The target was a bacterial addiction module antidote protein.

Target sequence: MNKKIHIKKSYRNLSKYEDYLIKKLKNKRYAAMYLQEALEDYQESGDTAVLLIAFRYVAKAQGGIAGLAKKTHLHEKTLYRTLSKNGNPRLDTLWRLFSALGFQLRVATA

Starting nanobody, numbered sequentially: QVQLQESGGGLVQAGGSLRLSCAASGYISSTLITGWYRQAPGKEREFVAAIFGRRITFYADSVKGRFTISRDNAKNTVYLQMNSLKPEDTAVYYCAANDVSEGLAEYWGQGTQVTVSS

Co-folded model of the target and the binder:
Amino acid sequence: MNKKIHIKKSYRNLSKYEDYLIKKLKNKRYAAMYLQEALEDYQESGDTAVLLIAFRYVAKAQGGIAGLAKKTHLHEKTLYRTLSKNGNPRLDTLWRLFSALGFQLRVATA
Amino acid sequence: QVQLQESGGGLVQAGGSLRLSCAASGYISSTLITGWYRQAPGKEREFVAAIFGRRITFYADSVKGRFTISRDNAKNTVYLQMNSLKPEDTAVYYCAANDVSEGLAEYWGQGTQVTVSS
Repeated sequence: MNKKIHIKKSYRNLSKYEDYLIKKLKNKRYAAMYLQEALEDYQESGDTAVLLIAFRYVAKAQGGIAGLAKKTHLHEKTLYRTLSKNGNPRLDTLWRLFSALGFQLRVATA
Repeated sequence: QVQLQESGGGLVQAGGSLRLSCAASGYISSTLITGWYRQAPGKEREFVAAIFGRRITFYADSVKGRFTISRDNAKNTVYLQMNSLKPEDTAVYYCAANDVSEGLAEYWGQGTQVTVSS
């Protein structure tokens, strides 16, 4: 019989997946590719929540939410809310977040 | 609550291919990251691949280029296409899903055996 013990242990430990992803996202080139995929996903789906959560992982890898808050002069609580599934950042806020992490938004032909 | 059911495991010769399926039922949100993990005898469970949203994919280095994760939203099913299989890929493969927007809820299937003979 499958036991809930394995599931309960896993509830408390996302660390293997998150650790592996965050380790890769510390590399700036990889993080840029990851964000490009997230933006393309948004173009296909219109799903703001997926984009913002992907950005949150990059922020975690690139110095954390607290570091990003300092760089952008935003309150940490505001930034956390902005990068949640219910966030809807203004264009200027989004631009500031990309710039603070060292990325640029560019337009390209399809 | 999400329920996950794997299928598609089996015995295959090295160099061969298999496609694993993970059918999901229950509440499926767009913030659910679905992925594959594997555990060989005597080893710890390791991450294989994950998909978030429609196209955001992530692979362990050991499988990149050989394995492809995808999803069919109409069927609530995630696939793992495994090509160029090696004996080292022999393991029980588990489908798992995490809703990272709602805390650390994790859901796991029962696993499916993949055996790659030389």

All structures and binding effects here were computed and would need confirming by experiment.

## Round 1: F52D

F52D, applied to the starting design, yielded a far looser predicted binder. Phe52 in the binder's CDR2 had rested against target Val50 and Ile53, and with aspartate no reliable binding pose emerged. A short, charged side chain probably suited this hydrophobic patch poorly. The starting design remained the incumbent.

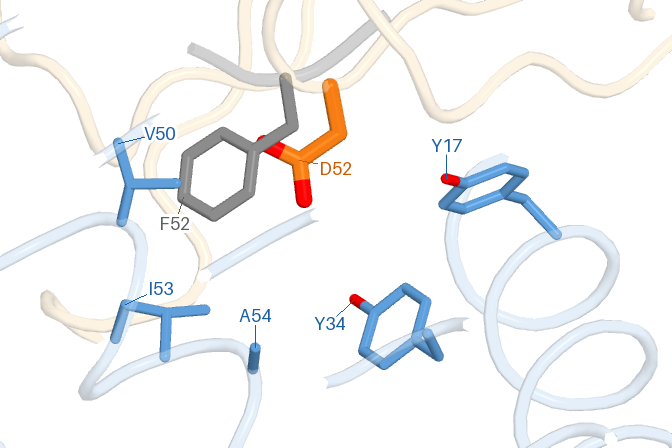
F52D near target Val50 and Ile53, with the old side chain gray, the new one orange and target residues blue. Throughout, dashed lines are the polar contacts of just the one model drawn; the text counts only contacts that most of the models share.

## Round 2: I33V/L104R

Once I33V/L104R was made, the modelled interaction was strengthened, and this design became the incumbent. Binder Val33, like isoleucine, lay against target Tyr17. In CDR3, Arg104 kept leucine's contacts with target Tyr11 and Leu14 and added a salt bridge to Glu18. Arginine's long stem and charged tip plausibly served both roles, although neither edit was tested alone.

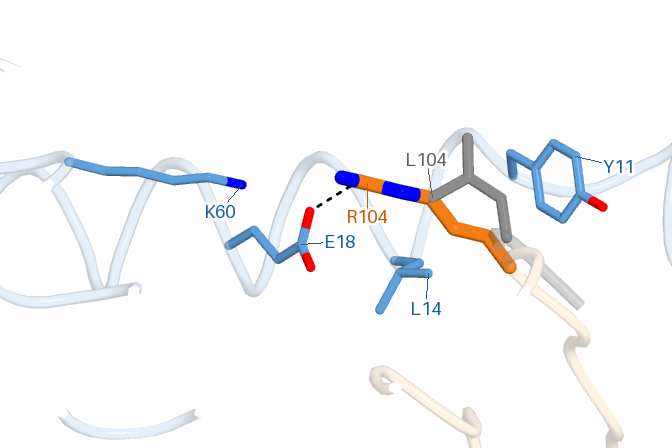
L104R beside target Tyr11, Leu14 and Glu18.

## Round 3: A105G

For A105G, the prediction was essentially no change, so the incumbent stayed. Binder Ala105 had only grazed target Tyr11, and glycine made no lasting contact, suggesting that the methyl group contributed little.

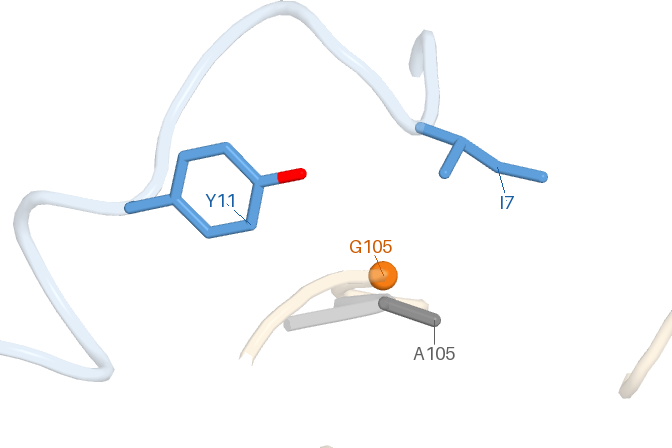
A105G near target Ile7 and Tyr11.

## Round 4: V33I/R55N

With V33I/R55N, binding was expected to be poorer, and the pair was dropped. Binder Arg55 in CDR2 had formed salt bridges with target Glu37, Glu40 and Glu44, whereas asparagine only hydrogen-bonded to Glu44. Binder Ile33 touched target Tyr57 as well as Tyr17. Lost charge pairing was a likely cause, but Ile33 may have contributed.

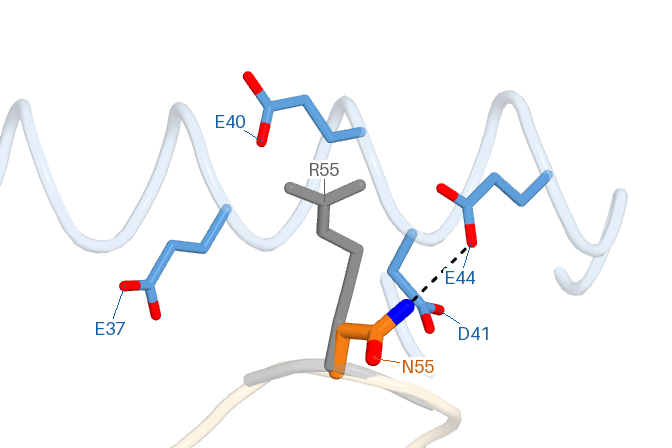
R55N beside target Glu37, Glu40, Asp41 and Glu44.

## Round 5: R55G

R55G, applied alone, yielded a looser predicted binder and was discarded. Glycine gave up the salt bridges and scarcely reached target Glu37 and Asp41. The binder shifted, losing backbone hydrogen bonds between its Asp61 and target Tyr20, and its Val100 and target Arg56. Arginine apparently helped anchor it to the acidic helix.

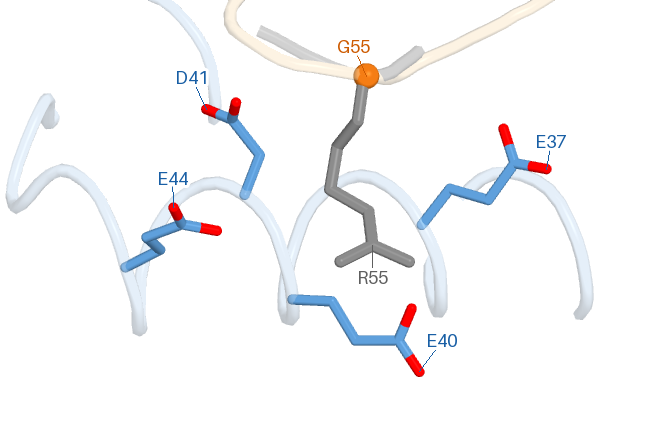
R55G with target Glu37, Glu40, Asp41 and Glu44.

## Round 6: V33L/F58W

Once V33L/F58W was made, the computed interaction was severely undermined, and the incumbent stood. Binder Phe58 had nestled among target Tyr17, Tyr20, Leu21, Lys24 and Tyr30; tryptophan retained only Tyr20 and Leu21. Binder Leu33 still met target Tyr17, but the pose moved and CDR1 lost contacts with target Asp47 and Ile53. Either larger side chain may have crowded the interface.

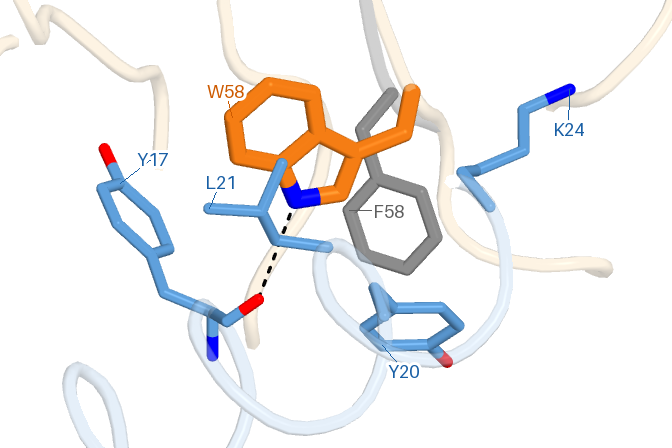
F58W near target Tyr17, Tyr20, Leu21 and Lys24, with the old binder superimposed on the new pose.

## Round 7: I56G/S101G

For I56G/S101G, the prediction was worse binding, and neither edit was kept. Binder Ile56 had packed against target Tyr34, Glu37, Ala38 and Asp41, none of which glycine held. Binder Ser101 had leaned on target Lys85, which Gly101 merely brushed. Lost packing or greater loop flexibility at either site could have been responsible.

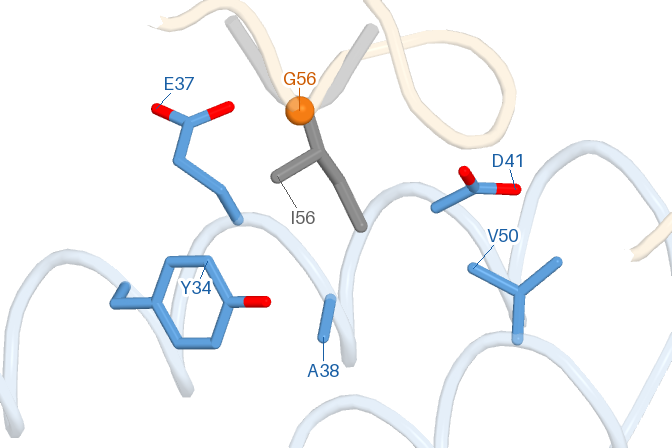
I56G beside target Tyr34, Glu37, Ala38 and Asp41.

## Round 8: F58D/R104G

With F58D/R104G, binding was expected to be far poorer, and the incumbent remained. The binder adopted a different pose. Its Asp58 hydrogen-bonded to target Tyr20 and touched Lys24 but left Tyr17, Leu21 and Tyr30, while its Gly104 lost both arginine's packing and its salt bridge. Stripping these sites together probably removed support for the original orientation.

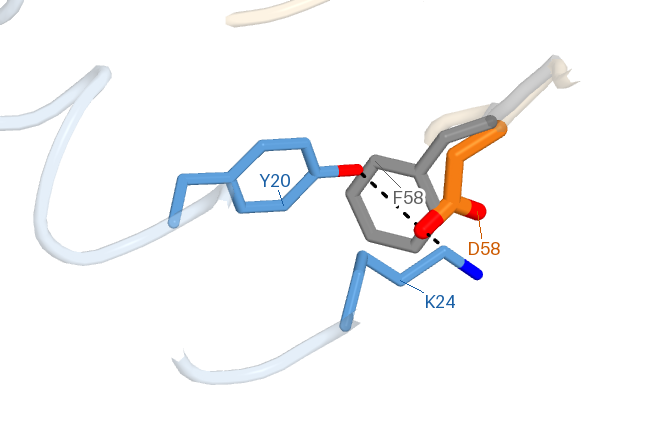
F58D near target Tyr20 and Lys24, with the old binder superimposed on the new pose.

## Round 9: E102D

E102D yielded a binder predicted to be equivalent to the incumbent and was not adopted. Binder Glu102 had formed a salt bridge with target Lys85, which the shorter aspartate did not maintain. This pairing with a target loop therefore seemed dispensable.

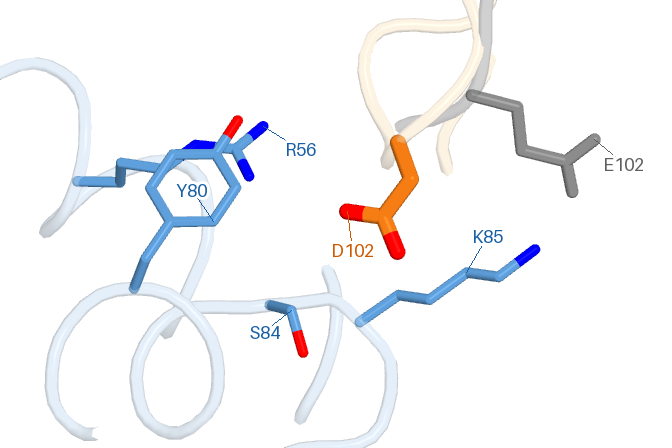
E102D near target Ser84 and Lys85.

## Round 10: F58Y

Once F58Y was made, the modelled interaction was undermined, so phenylalanine stayed. Binder Tyr58 touched the same target residues as Phe58. Binder Ala60 lost contact with target Tyr20, but that had happened harmlessly in round 9, so the contacts did not explain the decline. The added hydroxyl may have been costly to bury.

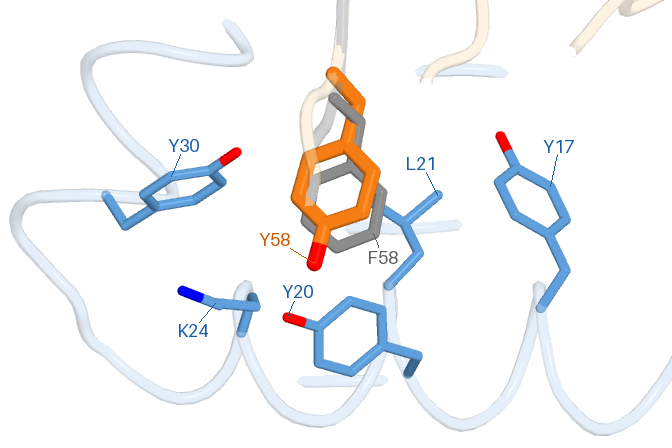
F58Y among target Tyr17, Tyr20, Leu21, Lys24 and Tyr30.

## Round 11: V33K

For V33K, the prediction was worse binding, and valine was retained. Both side chains reached from the binder's CDR1 to target Tyr17, so the contacts gave no clear reason. One possibility was that lysine's charge became shielded from water without finding an acidic partner.

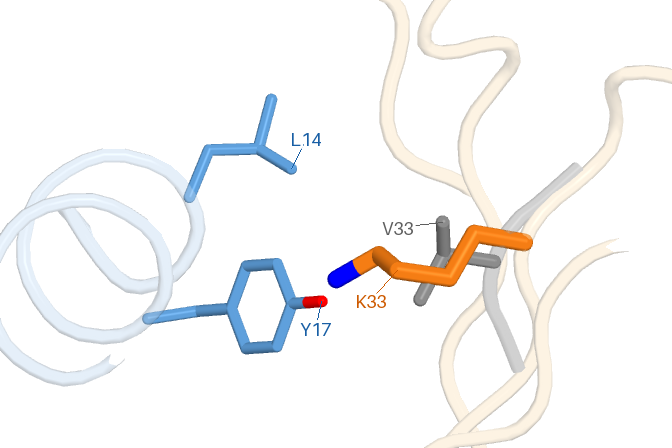
V33K beside target Leu14 and Tyr17.

## Round 12: S30F/R104I

With S30F/R104I, binding was expected to be poorer, and the pair was set aside. Binder Phe30 could not replace serine's hydrogen bond to target Asp47. Binder Ile104 only skimmed target Tyr11, losing Leu14 and the salt bridge to Glu18. Each edit traded a polar interaction for a hydrophobic group that found little to rest on, so either could have hurt.

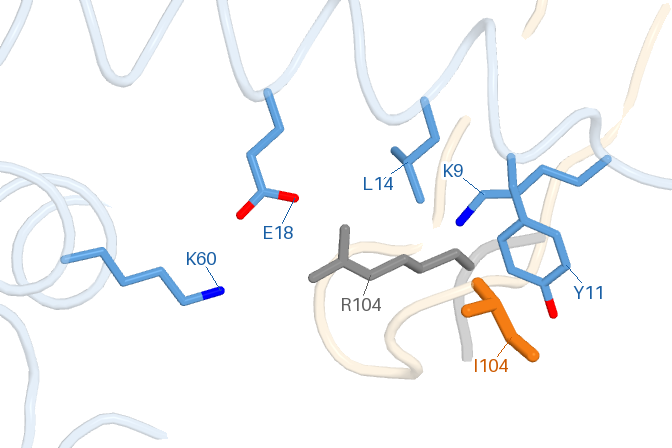
R104I near target Tyr11, Leu14 and Glu18.

## Round 13: F52A/G53T

F52A/G53T, applied to the incumbent, yielded a far looser predicted binder and was rejected. As in round 1, no dependable pose was found. Alanine was probably too small to cover target Val50 and Ile53, although threonine might also have crowded the spot where binder Gly53 had lightly touched target Asp41 and Val50.

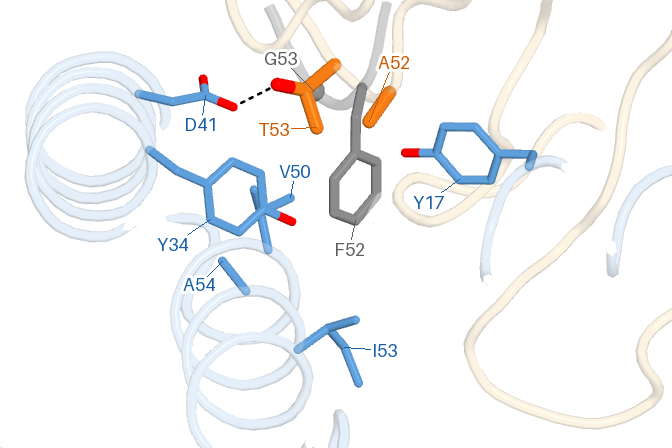
F52A/G53T near target Asp41, Val50 and Ile53.

## Round 14: N98L

Once N98L was made, the computed interaction was strengthened, giving a new incumbent. Asn98 in the binder's CDR3 had contacted target Leu14; leucine reached Tyr17 as well. A nonpolar side chain probably matched this hydrophobic surface better than an amide. Among other gains and losses, binder Val100 met target Tyr57, and binder Glu106 hydrogen-bonded to the backbone of target Arg12.

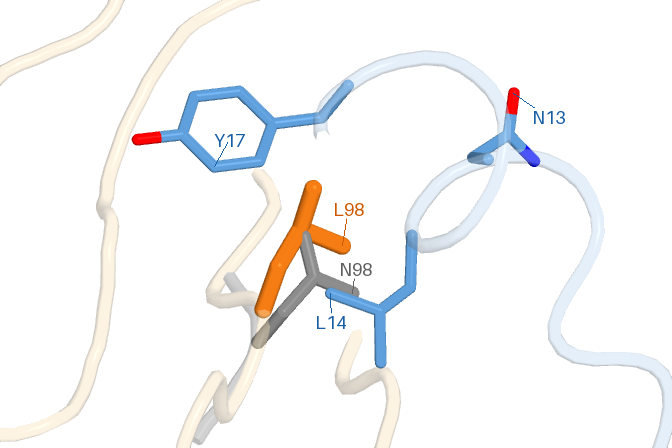
N98L beside target Asn13, Leu14 and Tyr17.

## Round 15: L98W

For L98W, the prediction was little change, so leucine stayed. Binder Trp98 likewise lay against target Leu14 and Tyr17. The site seemed to accept a larger hydrophobic group without rewarding the extra bulk.

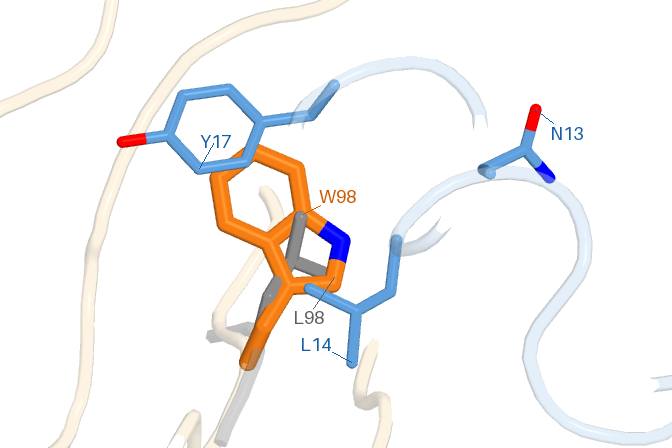
L98W beside target Asn13, Leu14 and Tyr17.

## Round 16: R54N

With R54N, binding was expected to be better, and the edit joined the incumbent. Binder Asn54 kept the backbone hydrogen bond with target Asp41 but gave up arginine's contact with Ser45, while binder Arg55 regained a backbone hydrogen bond with Asp41 that it had lost in round 14. The smaller residue may have let CDR2 settle more comfortably, though that bond had also returned in round 15 without a net gain.

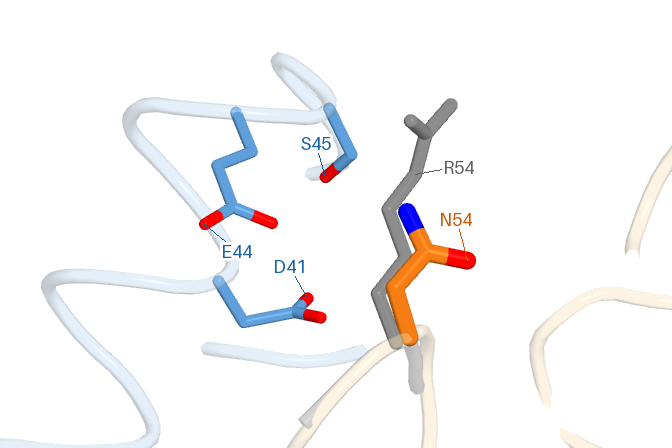
R54N near target Asp41, Glu44 and Ser45.

## What the predictions favored

The best design carried I33V/R54N/N98L/R104 in place of the starting residues, the last arising from L104R. It was predicted to bind far better than the start, with a confidently modelled interface.

Final sequence: QVQLQESGGGLVQAGGSLRLSCAASGYISSTLVTGWYRQAPGKEREFVAAIFGNRITFYADSVKGRFTISRDNAKNTVYLQMNSLKPEDTAVYYCAALDVSEGRAEYWGQGTQVTVSS

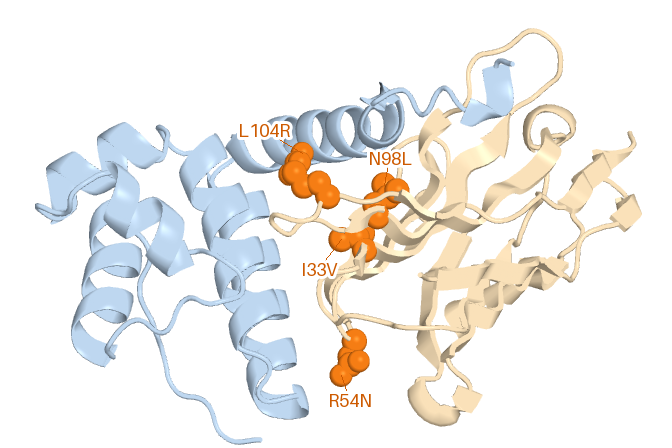
The final complex, with the target pale blue, the binder pale orange and side chains that differ from the start as orange spheres.

The predictions favored hydrophobic packing flanked by complementary charge. In CDR2, this meant Phe52 on target Val50 and Ile53, Phe58 in the target's tyrosine-rich cluster, Arg55 facing its glutamates, and asparagine over arginine at position 54. In CDR3, it meant a hydrophobic residue at 98, leucine or tryptophan, against target Leu14. Paired edits suggested, less firmly, a hydrogen-bonding Ser30, a compact Val33, a nonpolar Ile56 and an Arg104 able to reach target Glu18.

The changes to avoid in the binder were removing the ring at 52, altering the ring at 58 even by a hydroxyl, giving up the long basic side chain at 55 and placing lysine at 33.